# Shaping a nanobody against UPF0102 protein CL838_01335

The surface that this nanobody covers on UPF0102 protein CL838_01335, from a Crocinitomicaceae bacterium, consists of a helix and a neighboring β-strand. The helix presents mainly side chains, while the strand also offers backbone groups for hydrogen bonding.

Target sequence: MQNTRSIGNKGELIALNYFKSLGYTLLQKNWRVLKMEIDMILSFQENIVFVEVKYRENRYYKMAELLSISQEKRLVEAMDIYIRDNEIDCEPRFDLIFVSNQYGINKIYHFPSYIQPTL

Starting nanobody: QVQLQESGGGLVQPGGSLRLSCAASGFIDSIHNTGWFRQAPGKEREFVAASNWKPGKTNYADSVKGRFTISTDNAKNTVYLQMNSLNSGDTAVYYCAAWIREPYGGNIHVYEYYWGQGTQVTVSS

Predicted structure:
Amino acid sequence: MQNTRSIGNKGELIALNYFKSLGYTLLQKNWRVLKMEIDMILSFQENIVFVEVKYRENRYYKMAELLSISQEKRLVEAMDIYIRDNEIDCEPRFDLIFVSNQYGINKIYHFPSYIQPTL
Amino acid sequence: QVQLQESGGGLVQPGGSLRLSCAASGFIDSIHNTGWFRQAPGKEREFVAASNWKPGKTNYADSVKGRFTISTDNAKNTVYLQMNSLNSGDTAVYYCAAWIREPYGGNIHVYEYYWGQGTQVTVSS
Repeated sequence: MQNTRSIGNKGELIALNYFKSLGYTLLQKNWRVLKMEIDMILSFQENIVFVEVKYRENRYYKMAELLSISQEKRLVEAMDIYIRDNEIDCEPRFDLIFVSNQYGINKIYHFPSYIQPTL
Repeated sequence: QVQLQESGGGLVQPGGSLRLSCAASGFIDSIHNTGWFRQAPGKEREFVAASNWKPGKTNYADSVKGRFTISTDNAKNTVYLQMNSLNSGDTAVYYCAAWIREPYGGNIHVYEYYWGQGTQVTVSS
């Protein structure tokens, strides 16, 4: 069994390759601020897209338990800092990617605009 | 299930060209996108090129733009990667991939990835 950090890196690579195959451009990976981390920041058309990645190697999981309220608040705070510090003027979007790997078959669940930032 | 079989790898001189093929079989009617990825020794698998299964939009990694061309032949259920102006940085195992779109409720997009076994490309100096 791989540790949680190693498993997270596999999911992030799979998610990154997914976005690149759809024409997204990577801006930042594993961006950290004030002990918070955003897994990926990409651009696509007229959007800047912030991404949280979850990875599981189980046959079963609960989709409704992917992010806690406190996790969402931290991610929104980090996103707000990135936007201010880089003077981003385009529309932000915060997506969730859930990656499942069973017997070498990767399944990707893409939740566009999963986190609804206030303002 | 989808099965993918790559062919056309081999040894090539710098500046040379090579054409990879990927034959798709099984439940192919649901394929949404196909693509090529590569993995050099000691590195992670990286994106190379992708295309809609029905010809249209293509995307390339910056490192291969202008040198590589992805194409499809739907009559043969085959995906190609034409690789020109090869250099030592292109040495890797090349994998064909297909994304099968699954129905899911709401605004959620769900895809299953299928991979081939890989074909070795070696660019020798």

Residues are numbered sequentially along each chain, not by an antibody convention. Every structure and every verdict on binding here comes from computation rather than measurement.

Initially, the binder's framework residues Phe37 and Phe47, with Ala50 of CDR2, cover the target helix around Asn17, Lys20 and Ser21. CDR3 follows the strand, where binder His109, Tyr111 and Tyr113 pair backbone to backbone with target His110, Ile108 and Asn106, respectively. Each candidate is built from the running best and compared with it. All substitutions are in the binder, and target residues are labeled as such.

## CDR3 along the target strand

The first candidate carries Tyr113→Ile. The tyrosine rests against target Tyr18 and Ile108 while its backbone bonds to target Asn106. The variant's predicted affinity sinks far below that of the running best. No reliable binding arrangement emerges, so contacts cannot explain the loss, although the starting design may depend on the ring's packing. Tyr113 stays.

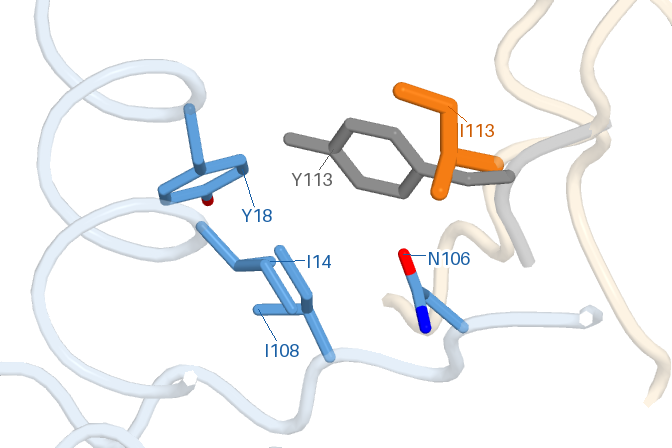
Tyr113→Ile is laid onto the earlier pose near target Ile14, Tyr18 and Ile108, with the old side chain gray, the new one orange and target residues blue. In every panel, a dashed line is a polar contact in that particular model; the discussion ignores those that don't recur across predictions.

The next candidate combines Ala50→Ser, Asn59→Thr, Glu102→Gln and Tyr113→His. In CDR2, Ala50 touches target Ser21 and Asn59 bonds to that serine's backbone. In CDR3, Glu102 forms a salt bridge with target Lys107, and Tyr113 sits as before. The binder is predicted to end up binding far worse. Ser50 takes over the bond that Thr59 loses, but Gln102 and His113 only graze the target. Loosened CDR3 contacts are a plausible cause, though no single substitution can be blamed.

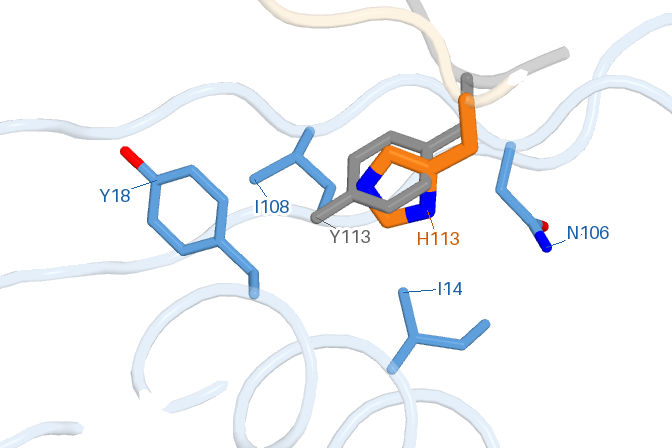
Tyr113→His is shown with target Ile14, Tyr18, Asn106 and Ile108.

Ile108→Leu moves the branch point of a side chain lying against target Phe111. Predicted affinity stays about the same. Leucine also reaches target Tyr109 and His110, but the site seems to accept either hydrophobic shape. The starting design remains the running best.

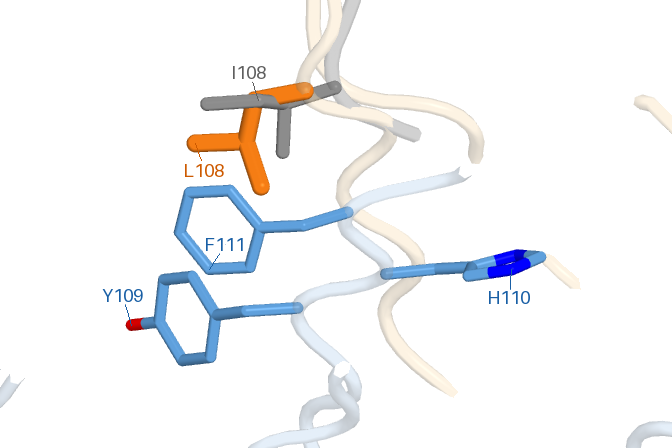
Ile108→Leu is shown with target Tyr109, His110 and Phe111.

Lys57→Trp, Trp99→Phe, Tyr104→Leu and Val110→Tyr come together. Lys57 of CDR2 has no lasting target contact, Trp99 touches target Ser21, and Tyr104 and Val110 meet target Tyr109. The set pushes modelled binding sharply downward and is discarded. Trp57 now covers target Ser21 through Gly23, and Tyr110 adds target Lys107, yet the Glu102 salt bridge and the Tyr113 backbone bond disappear. The added packing apparently fails to compensate for a disturbed fit along the strand.

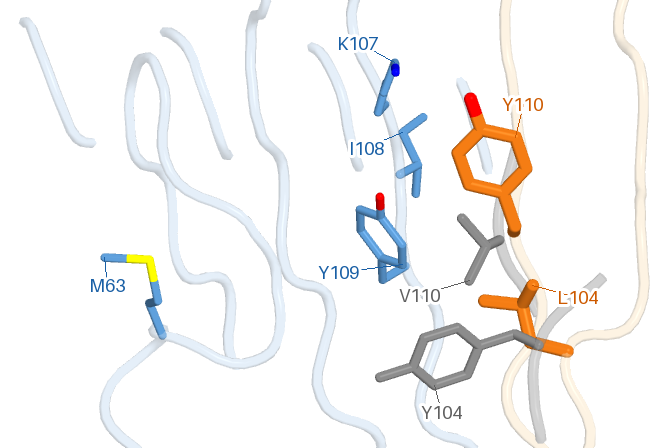
Val110→Tyr and Tyr104→Leu are shown with target Met63, Lys107, Ile108 and Tyr109.

Glu112→Asp with Tyr113→Val shortens adjacent side chains, the first touching target Ile105 and Lys107, the second target Tyr18 and Ile108. The complex is predicted to form much less readily, and the pair is dropped. Without a dependable model of the complex, the effects of the two substitutions remain unexplained.

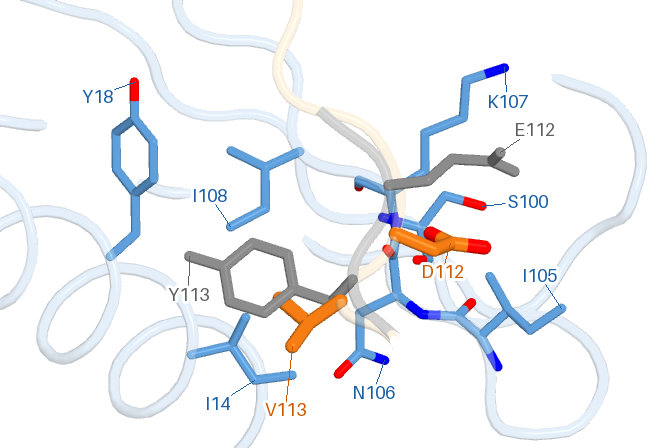
Tyr113→Val and Glu112→Asp are laid onto the earlier pose near target Tyr18, Ile105, Lys107 and Ile108.

## Where helix and strand meet

Another candidate joins Trp99→Tyr, at a contact with target Ser21, to Ile108→Leu, at the contact with target Phe111. The prediction is a better binder, which becomes the running best. Tyr99 touches target Tyr18 as well as Ser21, while binder Tyr113 leaves target Tyr18. Leu108 lies against target Tyr109 and Phe111. Elsewhere, binder Asn33 and Asn107 gain bonds to the backbones of target Ser21 and Pro112, respectively, and binder Glu44 gains a salt bridge to target Lys29. Because Leu108 alone makes little difference, the smaller ring at 99 probably drives the gain, perhaps in cooperation with the leucine.

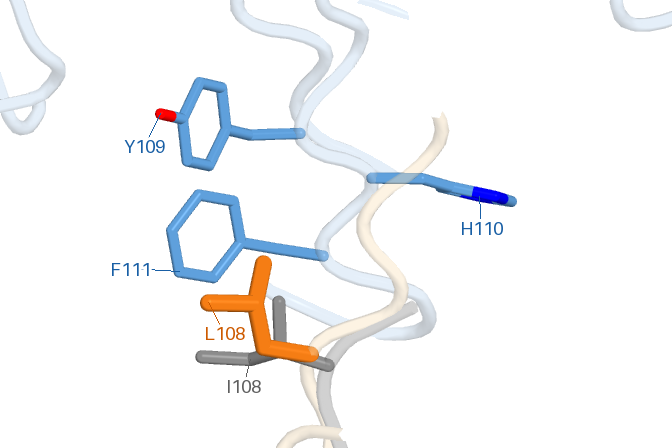
Ile108→Leu is shown beside target Tyr109, His110 and Phe111.

Tyr113→Val is now tried alone. In this background the tyrosine touches target Ile14 and the target strand from Asn106 to Ile108. Computed affinity rises above that of the running best, and Val113 is carried forward. Valine retains the backbone bond to target Asn106 and the contact with target Ile108. Binder Asn33 adds a bond to the side chain of target Ser21, while the Glu44 salt bridge lapses. Possibly Tyr99, by covering target Tyr18, has relieved position 113 of that job, which would explain why smaller residues fare poorly in the earlier candidates.

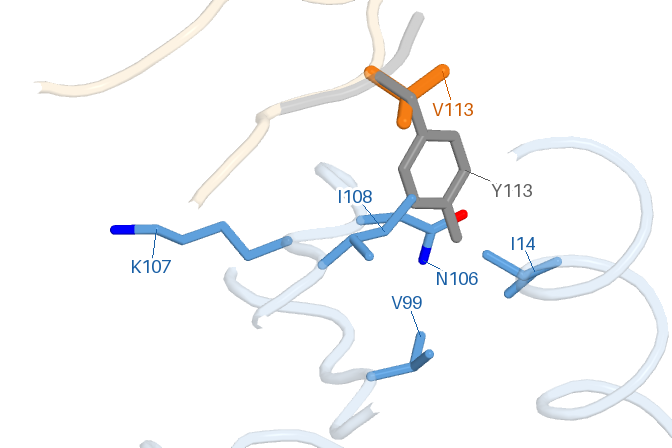
Tyr113→Val is shown with target Ile14, Val99, Asn106, Lys107 and Ile108.

Asn52→Val, Glu102→Leu, His109→Lys and Tyr111→Phe follow. Asn52 of CDR2 has no persistent partner, Glu102 bridges to target Lys107, and His109 and Tyr111 pair with the strand, the latter also touching target Tyr18. In the model the binder ends up binding better, so all four enter the running best. Val52 meets target Leu22, Leu102 lies along target Lys107, Lys109 reaches target Pro112, and Phe111 keeps the tyrosine's contacts. Extra nonpolar packing around intact strand pairing may explain the joint gain, since a lysine offers a hydrocarbon stem as well as a charge.

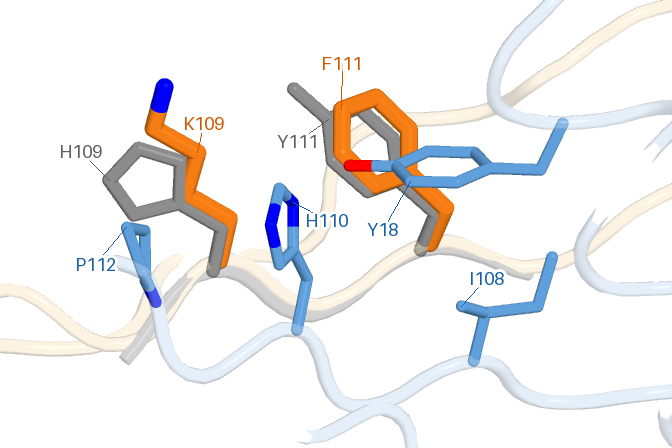
His109→Lys and Tyr111→Phe are shown with target Tyr18, Ile108, His110 and Pro112.

Ala50→Val enlarges a small CDR2 side chain facing target Ser21. Predicted affinity goes down, so alanine stays. Valine still touches the serine, but binder Asn33 loses its hydrogen bonds there, and binder Asn107 loses its bond to target Pro112. The extra bulk probably nudges the binder out of position for these bonds.

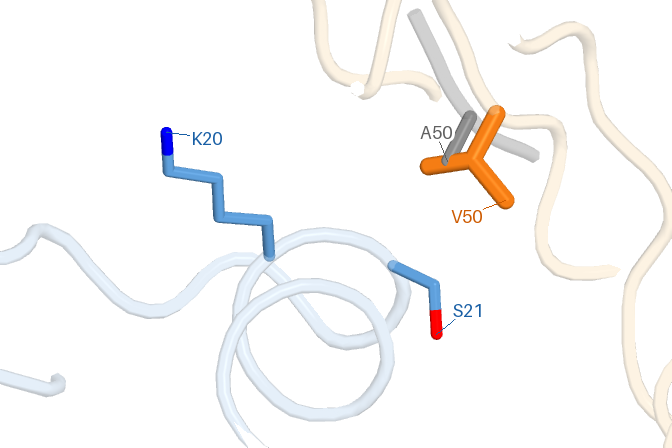
Ala50→Val is shown with target Lys20 and Ser21.

Asn33→Gln, Asn59→Gln, Phe111→Glu and Tyr114→Phe span all three CDRs. The original side chains contact target Ser21, Gly23, Tyr18 and Ile105, respectively. Together the substitutions push predicted binding steeply downward and are rejected. The model settles on no trustworthy pose. Placing a charge where a ring meets target Tyr18 could be costly, but this candidate does not isolate that effect.

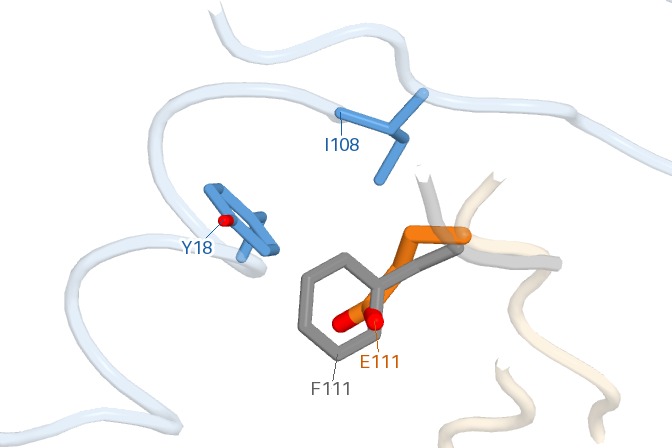
Phe111→Glu is laid onto the earlier pose beside target Tyr18 and Ile108.

## Side chains lining the strand

Asn59→Tyr, Tyr104→Ser, Leu108→Tyr and Lys109→Met make up the next candidate. Asn59 touches target Gly23, Tyr104 brushes target Tyr109, Leu108 covers target Tyr109 and Phe111, and Lys109 meets target His110 and Pro112. The complex is expected to form about as readily as before, and the running best stands. Tyr59 adds target Leu22, Tyr108 and Met109 preserve their predecessors' contacts, and Ser104 has no stable partner. Binder Asn107 and Val113 let go of target Pro112 and Ile108, respectively, so gains and losses may cancel.

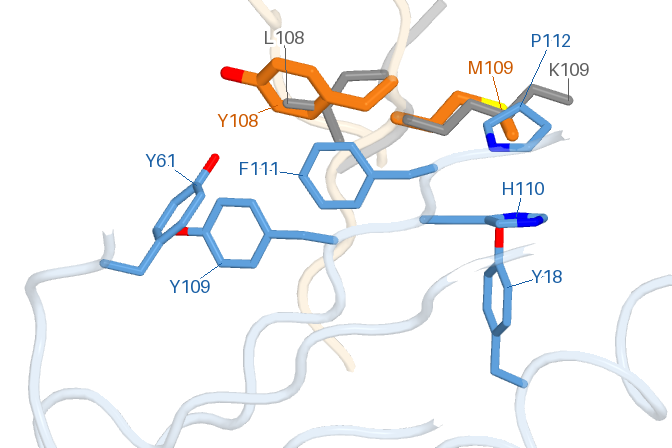
Lys109→Met and Leu108→Tyr are shown with target Tyr61, Tyr109, His110, Phe111 and Pro112.

Lys109→Gln removes the charge from a residue that pairs with target His110 and leans on target Pro112. The prediction is essentially no change in binding, and lysine stays. Glutamine gives up the proline contact but keeps the backbone bond, as histidine and methionine do. The backbone seems to matter more here than the side chain.

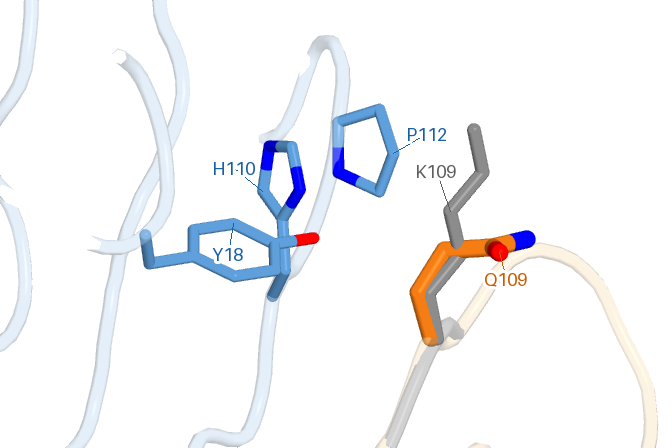
Lys109→Gln is shown with target Tyr18, His110 and Pro112.

Val110→Ile adds a carbon to a side chain resting on target Lys107 and Tyr109. The variant's computed affinity stays roughly level with the running best, which is retained. Isoleucine touches the same residues, suggesting that the extra carbon fits but finds little more to cover.

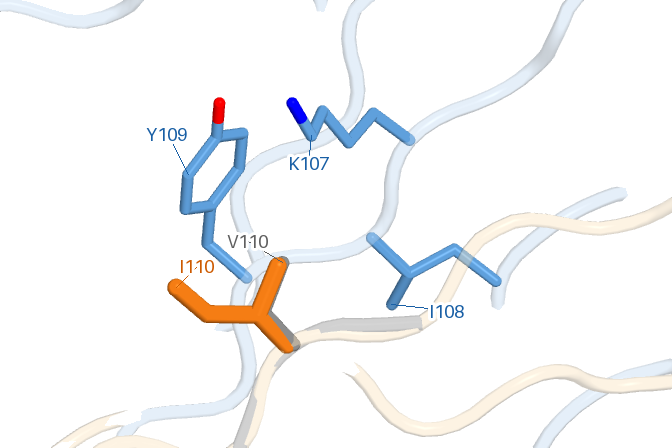
Val110→Ile is shown with target Lys107, Ile108 and Tyr109.

Glu112→Trp replaces a residue that lies against target Ile105 and Lys107 and now forms a salt bridge with that lysine. The binder is predicted to end up binding much worse, so glutamate stays. The pose shifts, placing Trp112 by target His110 and Pro112, while binder Asn107 and Lys109 lose that proline. Losing the charge pair, adding a bulky ring, or both probably upsets the alignment along the strand.

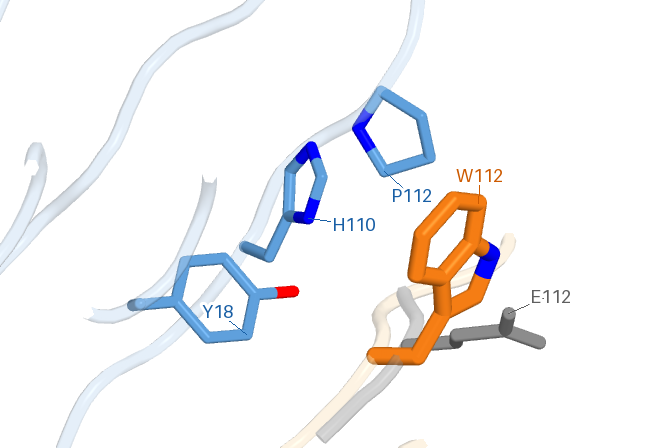
Glu112→Trp is shown near target Tyr18, His110 and Pro112, with the old binder laid onto the new pose.

## The aromatic patches and adjoining loops

Asn59→Tyr returns alongside Val113→Phe. Asn59 touches target Gly23, while Val113 pairs with target Asn106 and touches target Ile108. Predicted affinity goes down sharply, and neither is kept. Tyr59 again adds target Leu22, and Phe113 holds the backbone bond but exchanges packing on target Ile108 for target Ile14 and Asn106. Since Tyr59 is tolerated in an earlier combination, suspicion falls on the ring at 113, consistent with valine outperforming tyrosine once Tyr99 is present.

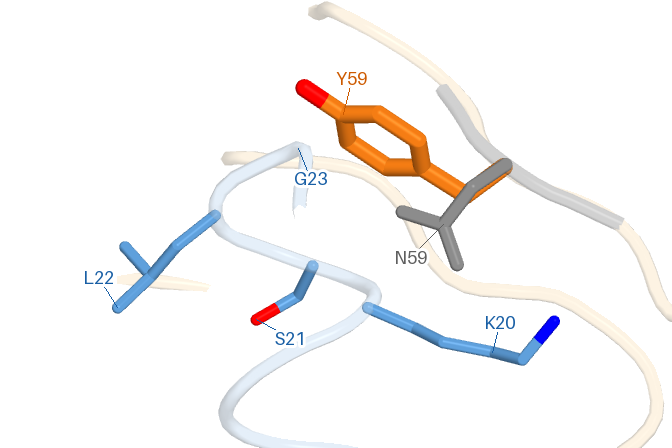
Asn59→Tyr is shown near target Lys20, Ser21, Leu22 and Gly23, with the old binder laid onto the new pose.

Leu108→Phe and Phe111→Trp enlarge two side chains, the first facing target Tyr109 and Phe111, the second target Tyr18. The pair pushes computed binding far downward and is set aside. No convincing pose is available to show why. Position 108 accepts tyrosine in another candidate, so crowding by Trp111 is the likelier, though unproven, cause.

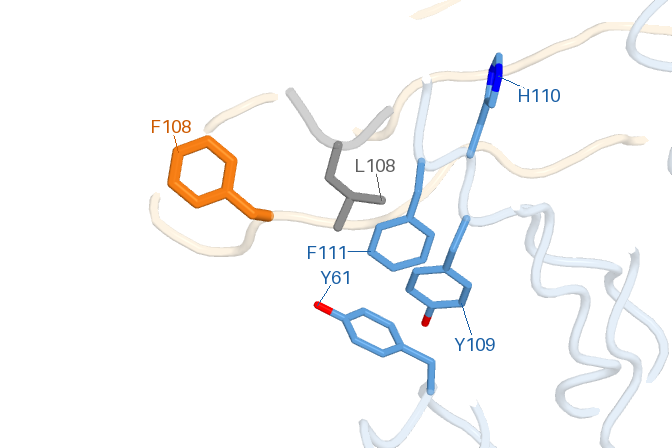
Leu108→Phe is laid onto the earlier pose near target Tyr61, Tyr109, His110 and Phe111.

Tyr99→Ala and Asn107→Gly reduce size instead. Tyr99 touches target Tyr18 and Ser21, and Asn107 bonds to the backbone of target Pro112. The complex is predicted to form far less readily, leaving the running best in place. Ala99 falls short of the target, Gly107 only skims it, and binder Asn33 loses its bonds to target Ser21. Other candidates shed the Asn107 contacts at little cost, which suggests that the missing ring matters more.

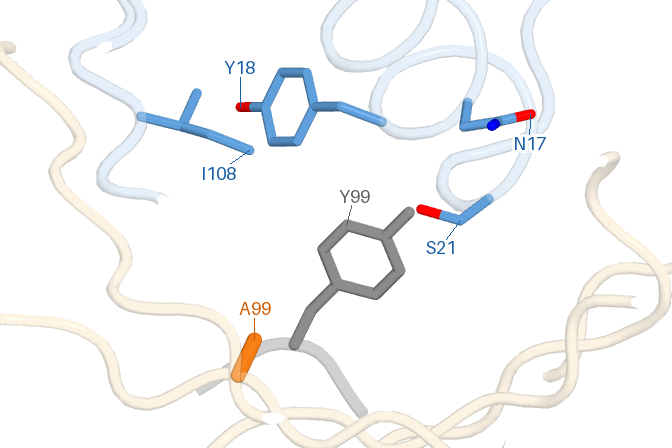
Tyr99→Ala is shown with target Asn17, Tyr18, Ser21 and Ile108.

Gly106→Pro stiffens a CDR3 position with no regular target contact, while Phe111→Tyr restores a hydroxyl to the ring beside target Tyr18. The modelled result is no appreciable change in binding, and neither is adopted. Pro106 also lacks a partner, Tyr111 keeps the packing and backbone bond, and Asn107 releases target Pro112. Either ring appears to suit position 111.

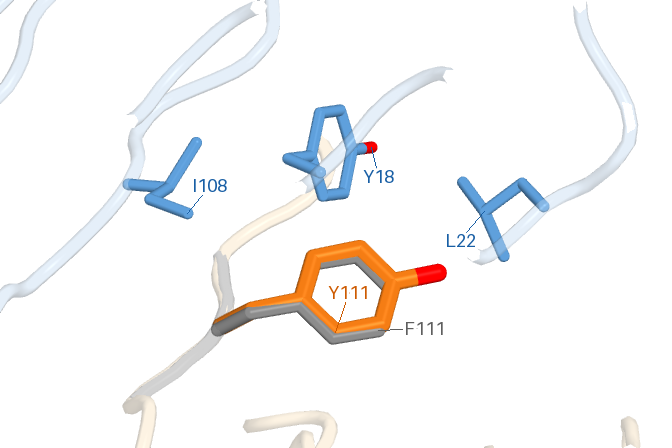
Phe111→Tyr is shown with target Tyr18, Leu22 and Ile108.

## The whole interface

The best design overall carries Asn52→Val, Trp99→Tyr, Glu102→Leu, Ile108→Leu, His109→Lys, Tyr111→Phe and Tyr113→Val. It is predicted to bind far better than the starting nanobody, with a confidently modelled interface.

Final sequence: QVQLQESGGGLVQPGGSLRLSCAASGFIDSIHNTGWFRQAPGKEREFVAASVWKPGKTNYADSVKGRFTISTDNAKNTVYLQMNSLNSGDTAVYYCAAYIRLPYGGNLKVFEVYWGQGTQVTVSS

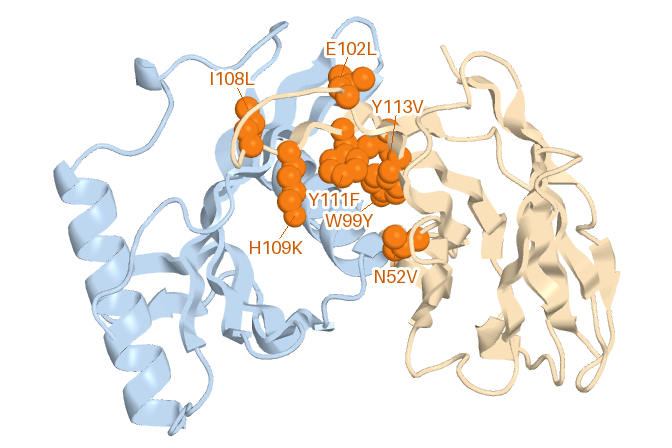
The final complex is shown with the target pale blue, the binder pale orange and side chains that differ from the start as orange spheres.

The predictions favor a binder whose backbone at 109, 111 and 113 pairs with the target strand. Along that stretch they favor phenylalanine or tyrosine at 111 against target Tyr18, glutamate at 112 beside target Lys107, and a compact valine at 113 when tyrosine occupies 99. Binder positions 108 and 110 accept more than one hydrophobic shape, and 109 tolerates charged, polar and nonpolar side chains.

On the helix, they favor Tyr99 spanning target Tyr18 and Ser21, Asn33 hydrogen bonding to that serine, and a small Ala50 beside it, with framework Phe37 and Phe47 covering the adjacent surface. Nonpolar Val52 and Leu102 belong to a favorable combination, though their separate contributions are unknown.

The predictions disfavor valine at 50 and tryptophan at 112. Less certainly, because the evidence comes from combined substitutions, they disfavor removing the ring at 99, placing a charge or a larger ring at 111, and returning a ring to 113 once Tyr99 is in place. Throughout, added contact counts for little if it disturbs the binder's fit along the strand or around target Ser21.